# A minibinder against the strands and loops of ribonuclease VapC

The surface covered on ribonuclease VapC, from Planctomycetota, is a patch of hydrophobic strand residues bordered by proline-containing loops and charged side chains. A helical minibinder of 91 residues was modelled across it. Every structure and outcome here reflects a computed view of the interface, with nothing measured in the lab.

Target sequence: MLVYLDSVICIYAVEGAPSFQARARARLAKAVAAKGIPVISDLTWLECRFKPIRLRDAVGLAEMEAFLNSSDVLRAPITTTVFERACQIRARHNFRLADALHLAAAIEPGCDLFLTNDHRLGKFPDIAVEVLG

Starting binder: SPKEGFIRFLDPRGETIIDMLIKNVARGNEDFLQELIKGLVQRNLVTLDEFEALIEKQAKKFLKAHPTKKTKKGAKKLMKVVRRILKRLAQ

Predicted starting complex, target first:
């Protein structure tokens, strides 16, 4: 099972408030225990690192990079095909560009589940969406 | 070590990875698959030859677990496409 992680799930797991962090970590542990593969994209790499870079938080940045570079995580490429799919998703559902890109990046490698905290994405029909939360 | 980390990643999850790769080969999205493989090789610090050998080993395990005509065909085509991509990346 391939489980795509919305950037907020990664942020919660690494630096979230204790209750959000525990919930995100527990859900990830459940997926891994069931032999699931967490999937991120190059957009996840960008979005998760923005805040620690802006705040000059070297320790937080190193912790986030260790998570994102883990050998347990598969990184899906953002290709022209991903951009084309994201454009179609956004046109049909009027999602924010970043949300459409994440959904497209999850669909292209064939992810089974999209994990997010955003209830607005829960109605998306082209991949199973689980709202944590 | 990075190489041992990649072996550990593939071993418990090799069935899932091979199934995903076979499906991507069947969809004909070879440019996407090339970028995916390139990322796997680079981030896991394996050589192209090491990657090929590890994928072949996992494909054989997959066939042993799922011995149908369809999976035989899929795994054979996967190895042809992987070898083609790796030749391209070696240039």
């Amino acid at each position: 099972m391939l489980v795509y992680l919305d950037s907020v799930i990664c942020i919660y797991a690494v630096e979230g408030a204790p209750s959000f962090q525990a919930r995100a970590r527990a859900r990830l542990a459940k997926a891994v225990a069931a032999k699931g593969i967490p999937v991120i994209s190059d957009l996840t790499w960008l979005e998760c690192r923005f805040k620690p870079i802006r705040l000059r938080d070297a320790v937080g940045l190193a912790e986030m990079e260790a998570f994102l570079n883990s050998s347990d995580v598969l990184r899906a490429p953002i290709t022209t095909t991903v951009f084309e799919r994201a454009c179609q998703i956004r046109a049909r559902h009027n999602f924010r560009l970043a949300d459409a890109l994440h959904l497209a990046a999850a669909i292209e490698p064939g992810c089974d589940l999209f994990l997010t905290n955003d209830h607005r994405l829960g109605k998306f029909p082209d991949i199973a969406v689980e709202v944590l939360g | 070590s990075p190489k041992e980390g990649f072996i550990r990643f593939l071993d418990p999850r090799g069935e899932t990875i091979i199934d995903m790769l076979i499906k991507n080969v069947a969809r004909g999205n070879e440019d996407f698959l090339q970028e995916l493989i390139k990322g796997l090789v680079q981030r896991n610090l394996v050589t192209l030859d090491e990657f090929e050998a590890l994928i072949e080993k996992q494909a054989k395990k997959f066939l042993k677990a799922h011995p149908t005509k369809k999976t035989k065909k899929g795994a054979k085509k996967l190895m042809k496409v992987v070898r083609r991509i790796l030749k391209r990346l070696a240039q």

At the start, the binder's first two helices and their connecting loop gathered around target L2 and I37. Helix 3 lay over target P77, and the turn before it faced target E108 and P109. Each mutant was made from the current lead and compared with it.

## The charged rim and the supporting helix

R27F replaced a helix 2 arginine that formed a salt bridge and a backbone hydrogen bond with target E108, close to target R85. In this mutant, predicted recognition of the target was far poorer than in the starting design. No reliable placement emerged, probably because phenylalanine could supply neither polar interaction.

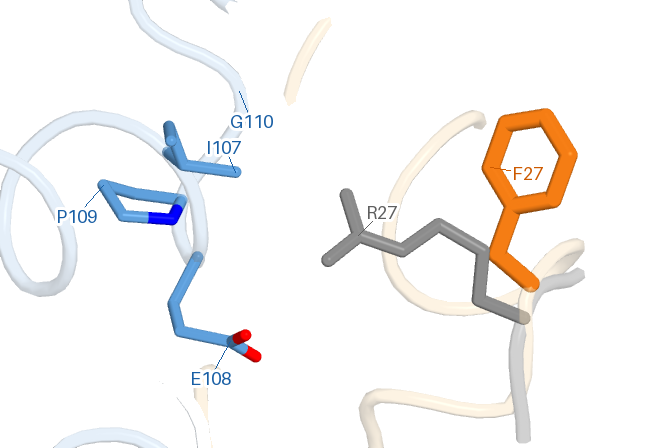
R27F overlaid on the earlier pose, with the old side chain gray, the new one orange and target I107, E108, P109 and G110 blue. The close-ups each come from a single predicted structure, whose polar contacts are dashed; the text counts only contacts that most of the models share.

L63E put a charge on helix 4, where the leucine had no consistent contact with VapC. The predicted outcome was a greatly destabilized complex with no settled pose. Interface contacts do not explain this, though the leucine may have supported the binder's own fold.

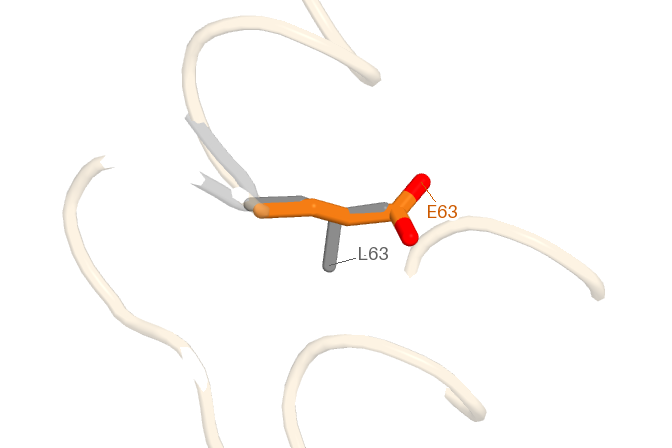
L63E overlaid on the earlier pose, with no target residue near enough to draw.

## Helix 3 and the proline patch

F32Y added a hydroxyl to the helix 3 ring that rested on target P77, T79, E108 and P109. The consequence was much stronger predicted binding, and this mutant became the current lead. Tyrosine kept those contacts and also reached target V82. It plausibly suited a site where prolines offer flat packing surfaces and polar neighbours can accommodate a hydroxyl.

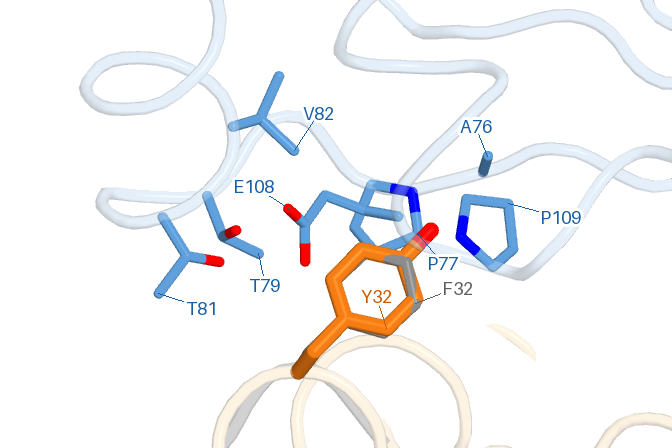
F32Y among target P77, T79, V82, E108 and P109.

R43Y removed a helix 3 arginine that lay against target R75 despite their like charges. The computed binding outlook was strongly negative, and the binder could not be placed with confidence. In the starting design this arginine had also paired with target D42, so its charge may have been more useful than the nearby R75 suggested.

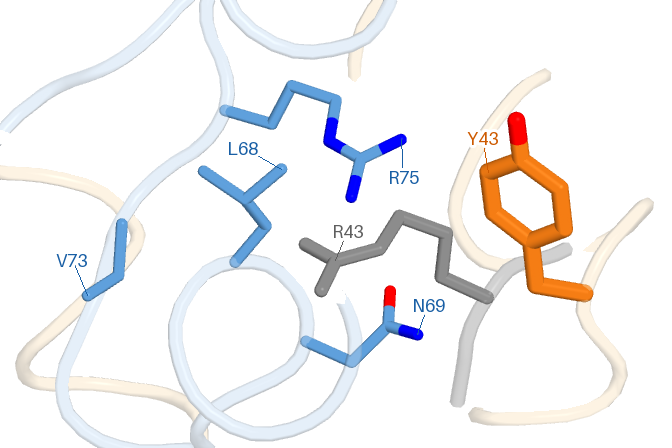
R43Y superimposed on the earlier pose, near target L68, N69, V73 and R75.

E35G deleted a helix 3 side chain that leaned on target P77 and T79. Modelled recognition was much poorer than in the current lead, with no well-defined complex. Glycine offers little packing surface and tends to loosen helices, and either effect could have contributed.

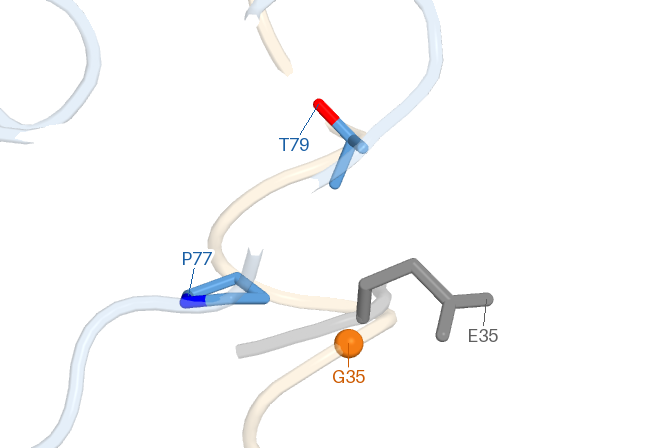
E35G superimposed on the earlier pose, beside target P77 and T79.

## Helices 1 and 2 and their connecting loop

R27K kept the positive charge where the binder's arginine hydrogen-bonded to the backbone of target E108, near R85. The substitution was predicted to destabilize the complex severely, leaving the pose uncertain. Taken with R27F, this suggested that the site depended on arginine's reach and hydrogen-bonding geometry, which charge alone could not replace.

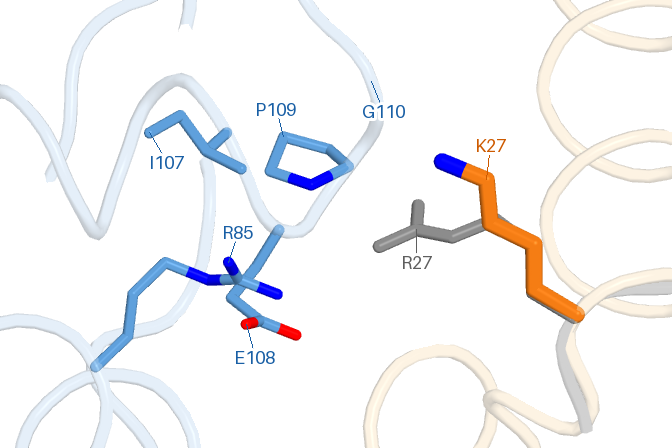
R27K laid onto the earlier pose, near target R85, E108 and P109.

F9Q exchanged a helix 1 ring, then touching target S71, for a polar amide. The expected consequence was sharply weakened binding. No dependable pose was found, but a likely cost was the loss of nonpolar surface beside the target's strands.

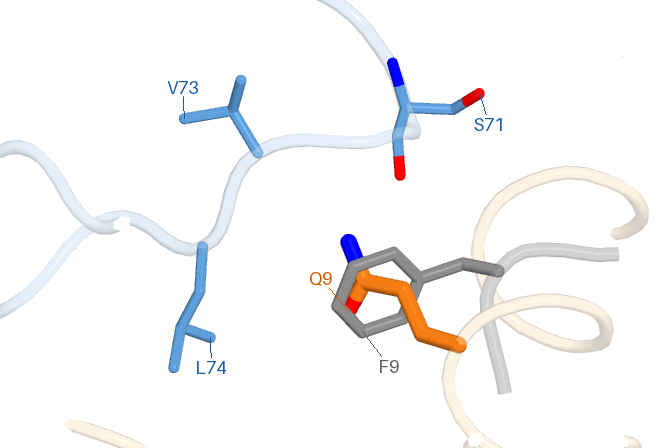
F9Q laid onto the earlier pose, near target S71, V73 and L74.

T16V swapped a hydroxyl for a methyl on helix 2, where threonine touched target I37. The predicted binding outlook was positive, and T16V joined F32Y in the current lead. Valine contacted target M1, L2 and I37, while binder N24 gained packing against target P109. A fully nonpolar side chain of the same shape probably matched this greasy patch better.

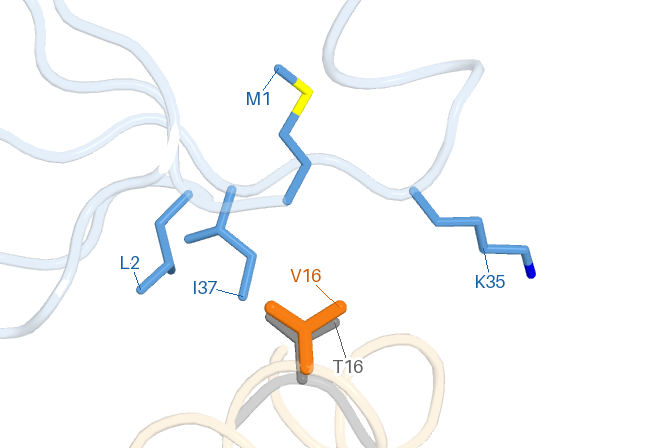
T16V beside target M1, L2, K35 and I37.

R13N shortened the loop residue that lay along target I37 and formed a salt bridge with D72. In this mutant, predicted recognition fell far below that of the current lead. Asparagine still touched I37 but lost the salt bridge, and binder N24, N29 and L40 lost contacts elsewhere. The long arginine may have helped to seat the whole binder.

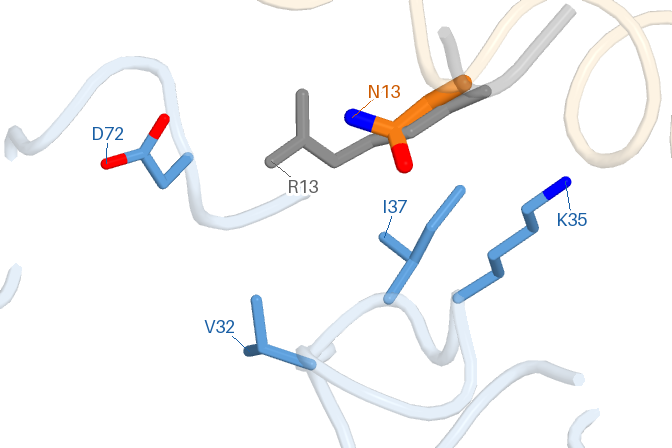
R13N with target V32, K35, I37 and D72.

F9L trimmed the helix 1 phenylalanine, which now contacted target I37, S71 and D72. The computed stability of the complex was about unchanged, and the substitution was not kept. Leucine retained only I37, while binder R13 gained contacts with target K35 and the G36 backbone. Set beside F9Q, this suggested that hydrophobicity mattered more here than aromaticity.

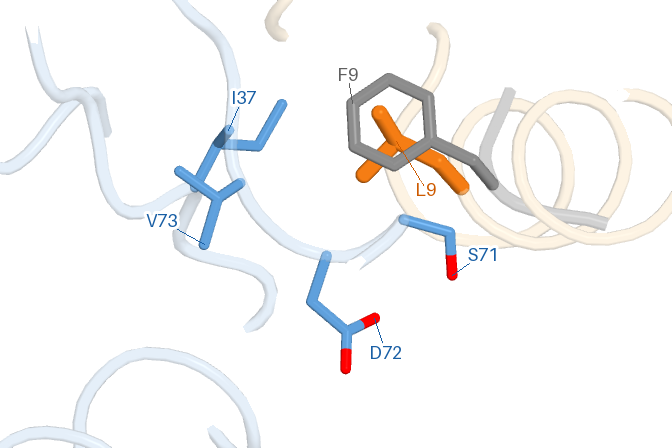
F9L with target I37, S71, D72 and V73.

I17F enlarged a helix 2 side chain that sat against target I37. The consequence was strengthened binding in the prediction, and I17F was carried forward with F32Y and T16V. The ring spanned target I37 and L74, probably covering the hydrophobic strands more fully. The binder's loop also adjusted: P12 and R13 met target K35, and R13 gave up its D72 salt bridge while gaining a hydrogen bond to the target V32 backbone.

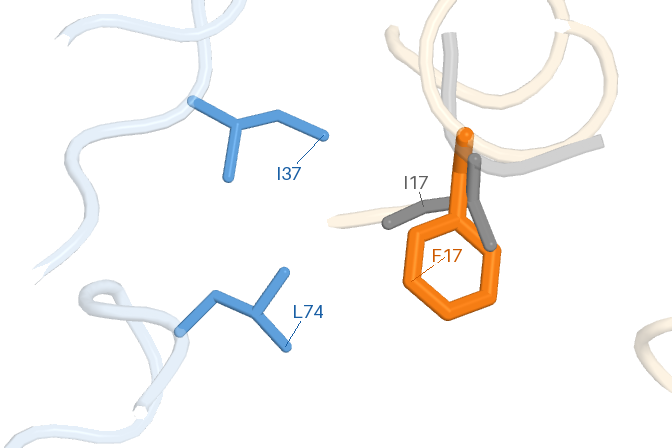
I17F next to target I37 and L74.

## The face formed by helices 2 and 3

Y32H put a smaller, more polar ring where the binder's tyrosine covered target P77, T79, E108 and P109. The modelled binding outlook was strongly negative. Histidine touched the same residues, so the local contacts do not explain the drop. Farther away, binder P12, R13 and V16 lost contacts while F9 and L40 gained some, hinting at a shift in seating.

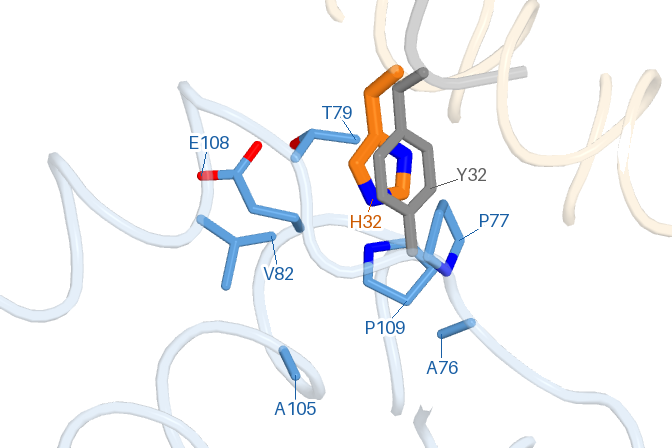
Y32H among target P77, T79, V82, E108 and P109.

N24D made an acid of the helix 2 amide that touched target P109 and hydrogen-bonded to its backbone. Predicted recognition was far poorer than in the current lead, with no trustworthy pose. Aspartate cannot donate a hydrogen bond to a backbone carbonyl, and its charge may also have been repelled by target E108.

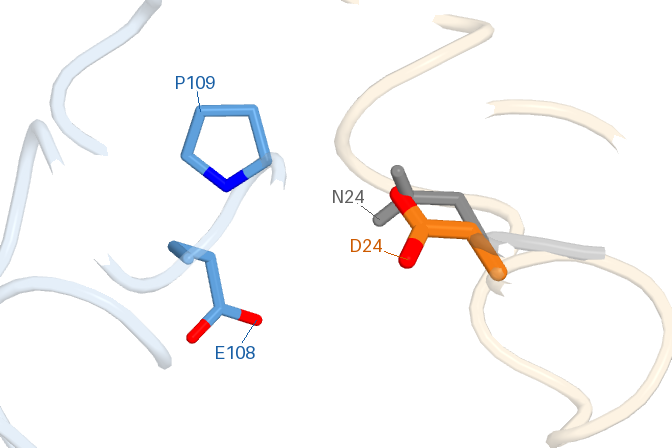
N24D overlaid on the earlier pose, beside target E108 and P109.

L36M introduced a more flexible chain where the helix 3 leucine met target L74 and P77. The predicted outcome was an essentially unchanged complex, and leucine stayed. Methionine made the same contacts, suggesting some tolerance for nonpolar side chains of similar size.

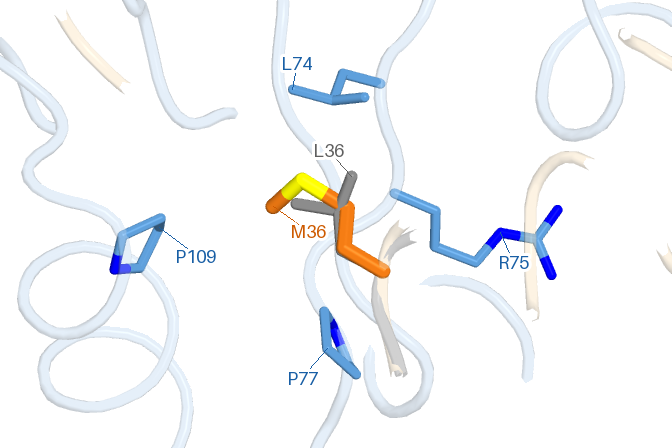
L36M with target L74, R75, P77 and P109.

N29R lengthened the residue between helices 2 and 3 that hydrogen-bonded to target E108. The computed consequence was weakened binding. The new arginine bonded to the E108 backbone, but binder R27 lost its own bond there and N24 lost its packing against target P109. It also came close to target R85, so crowding of positive charges probably offset any attraction to the glutamate.

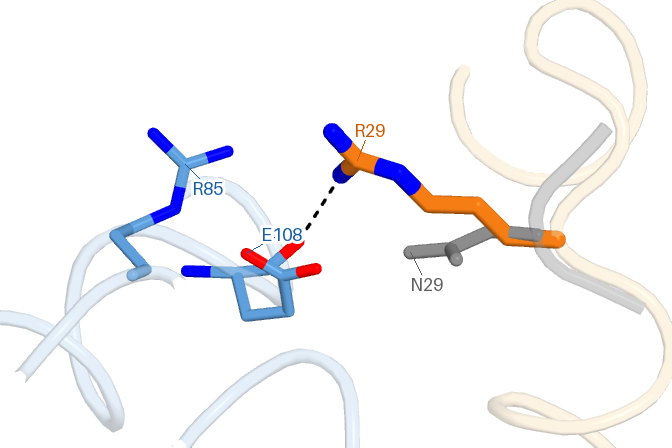
N29R near target R85 and E108.

F17L removed the helix 2 ring that bridged target I37 and L74. The binding outlook was predicted to be much worse. Leucine made no persistent contact with VapC, and binder P12 and R13 lost the contacts that had arrived with I17F. Like the original isoleucine, it seemed too short to span the patch.

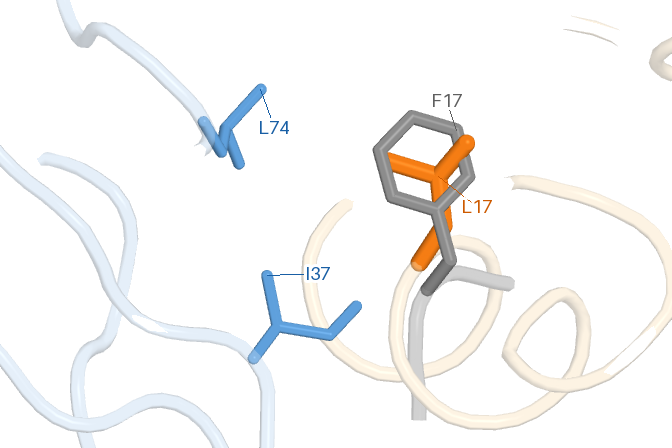
F17L next to target I37 and L74.

R43D reversed the charge of the helix 3 residue lying against target R75. In this mutant, modelled recognition was far poorer. Aspartate formed no lasting contact, despite the chance of an ion pair, and binder F17 and L36 both came away from target L74. Together with R43Y, this pointed to a need for arginine's long, flexible chain, its charge, or both.

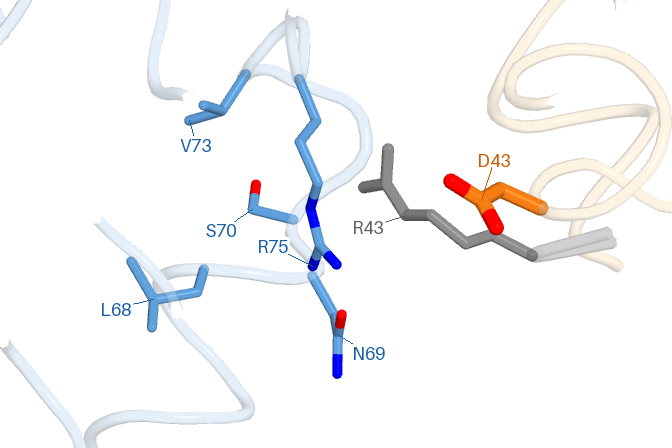
R43D near target L68, N69, S70, V73 and R75.

## The edge around helix 1

P12T replaced the binder's loop proline, which rested against target K35. The substitution left the predicted stability of the complex about the same and was not adopted. Threonine only grazed K35, and gains elsewhere, such as binder R13 on target V32, may have balanced losses such as binder F17 on target I37.

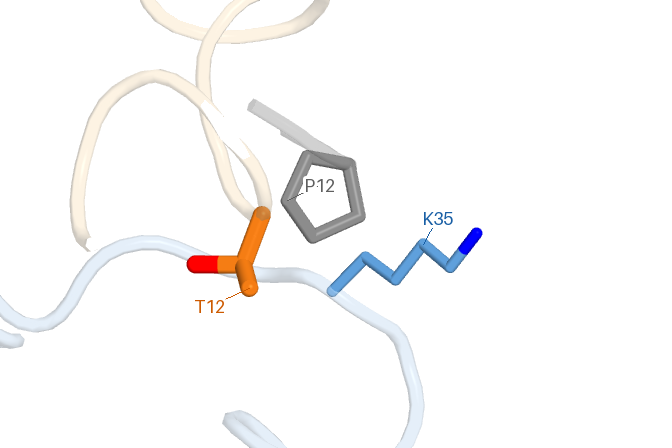
P12T beside target K35.

G5D added an acidic side chain to helix 1, where glycine only brushed target S71. The expected consequence was preserved binding, and the current lead was retained. Aspartate remained just as marginal, which probably explains the tolerance. Binder P2 and N44 gained hydrogen bonds to target S71, while binder F17 and L45 lost some packing.

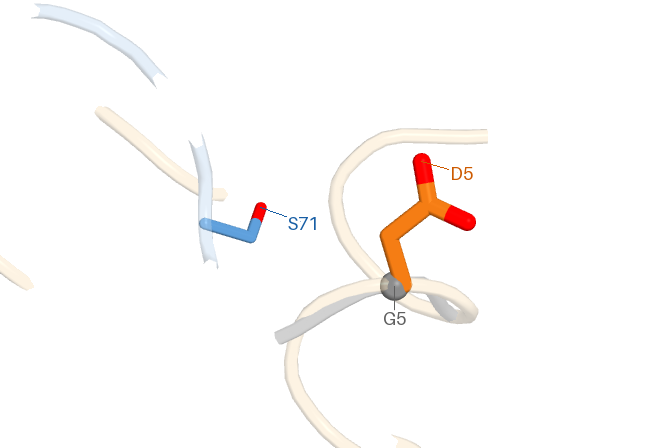
G5D beside target S71.

## The interface as a whole

The best design combined T16V/I17F/F32Y. It was predicted to bind far better than the starting design, with a confidently modelled interface.

Final binder: SPKEGFIRFLDPRGEVFIDMLIKNVARGNEDYLQELIKGLVQRNLVTLDEFEALIEKQAKKFLKAHPTKKTKKGAKKLMKVVRRILKRLAQ

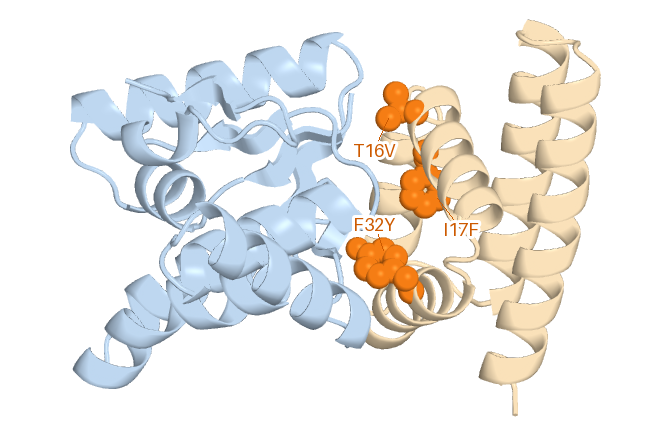
The final complex, with VapC pale blue, the binder pale orange and the T16V/I17F/F32Y side chains as orange spheres.

The predictions favored nonpolar cover over target L2, I37 and L74, supplied by valine at binder position 16, phenylalanine at 17, phenylalanine or leucine at 9, and leucine or methionine at 36. Over target P77 and P109 they preferred tyrosine at binder position 32 to phenylalanine or histidine, with E35 alongside. At the rim they favored binder N24, R27 and N29 for hydrogen bonds to target E108 and P109, and long arginines at binder positions 13 and 43. Peripheral positions 5 and 12 each tolerated the substitution tried.

By the same predictions, the changes to avoid in the binder were a polar amide at 9, smaller side chains at 13, 17 or 32, acids at 24, 43 or 63, and glycine at 35. Charge pairing alone was a poor guide on this surface, since lysine at 27, arginine at 29 and aspartate at 43 each had an opposite charge nearby, yet each lowered predicted binding.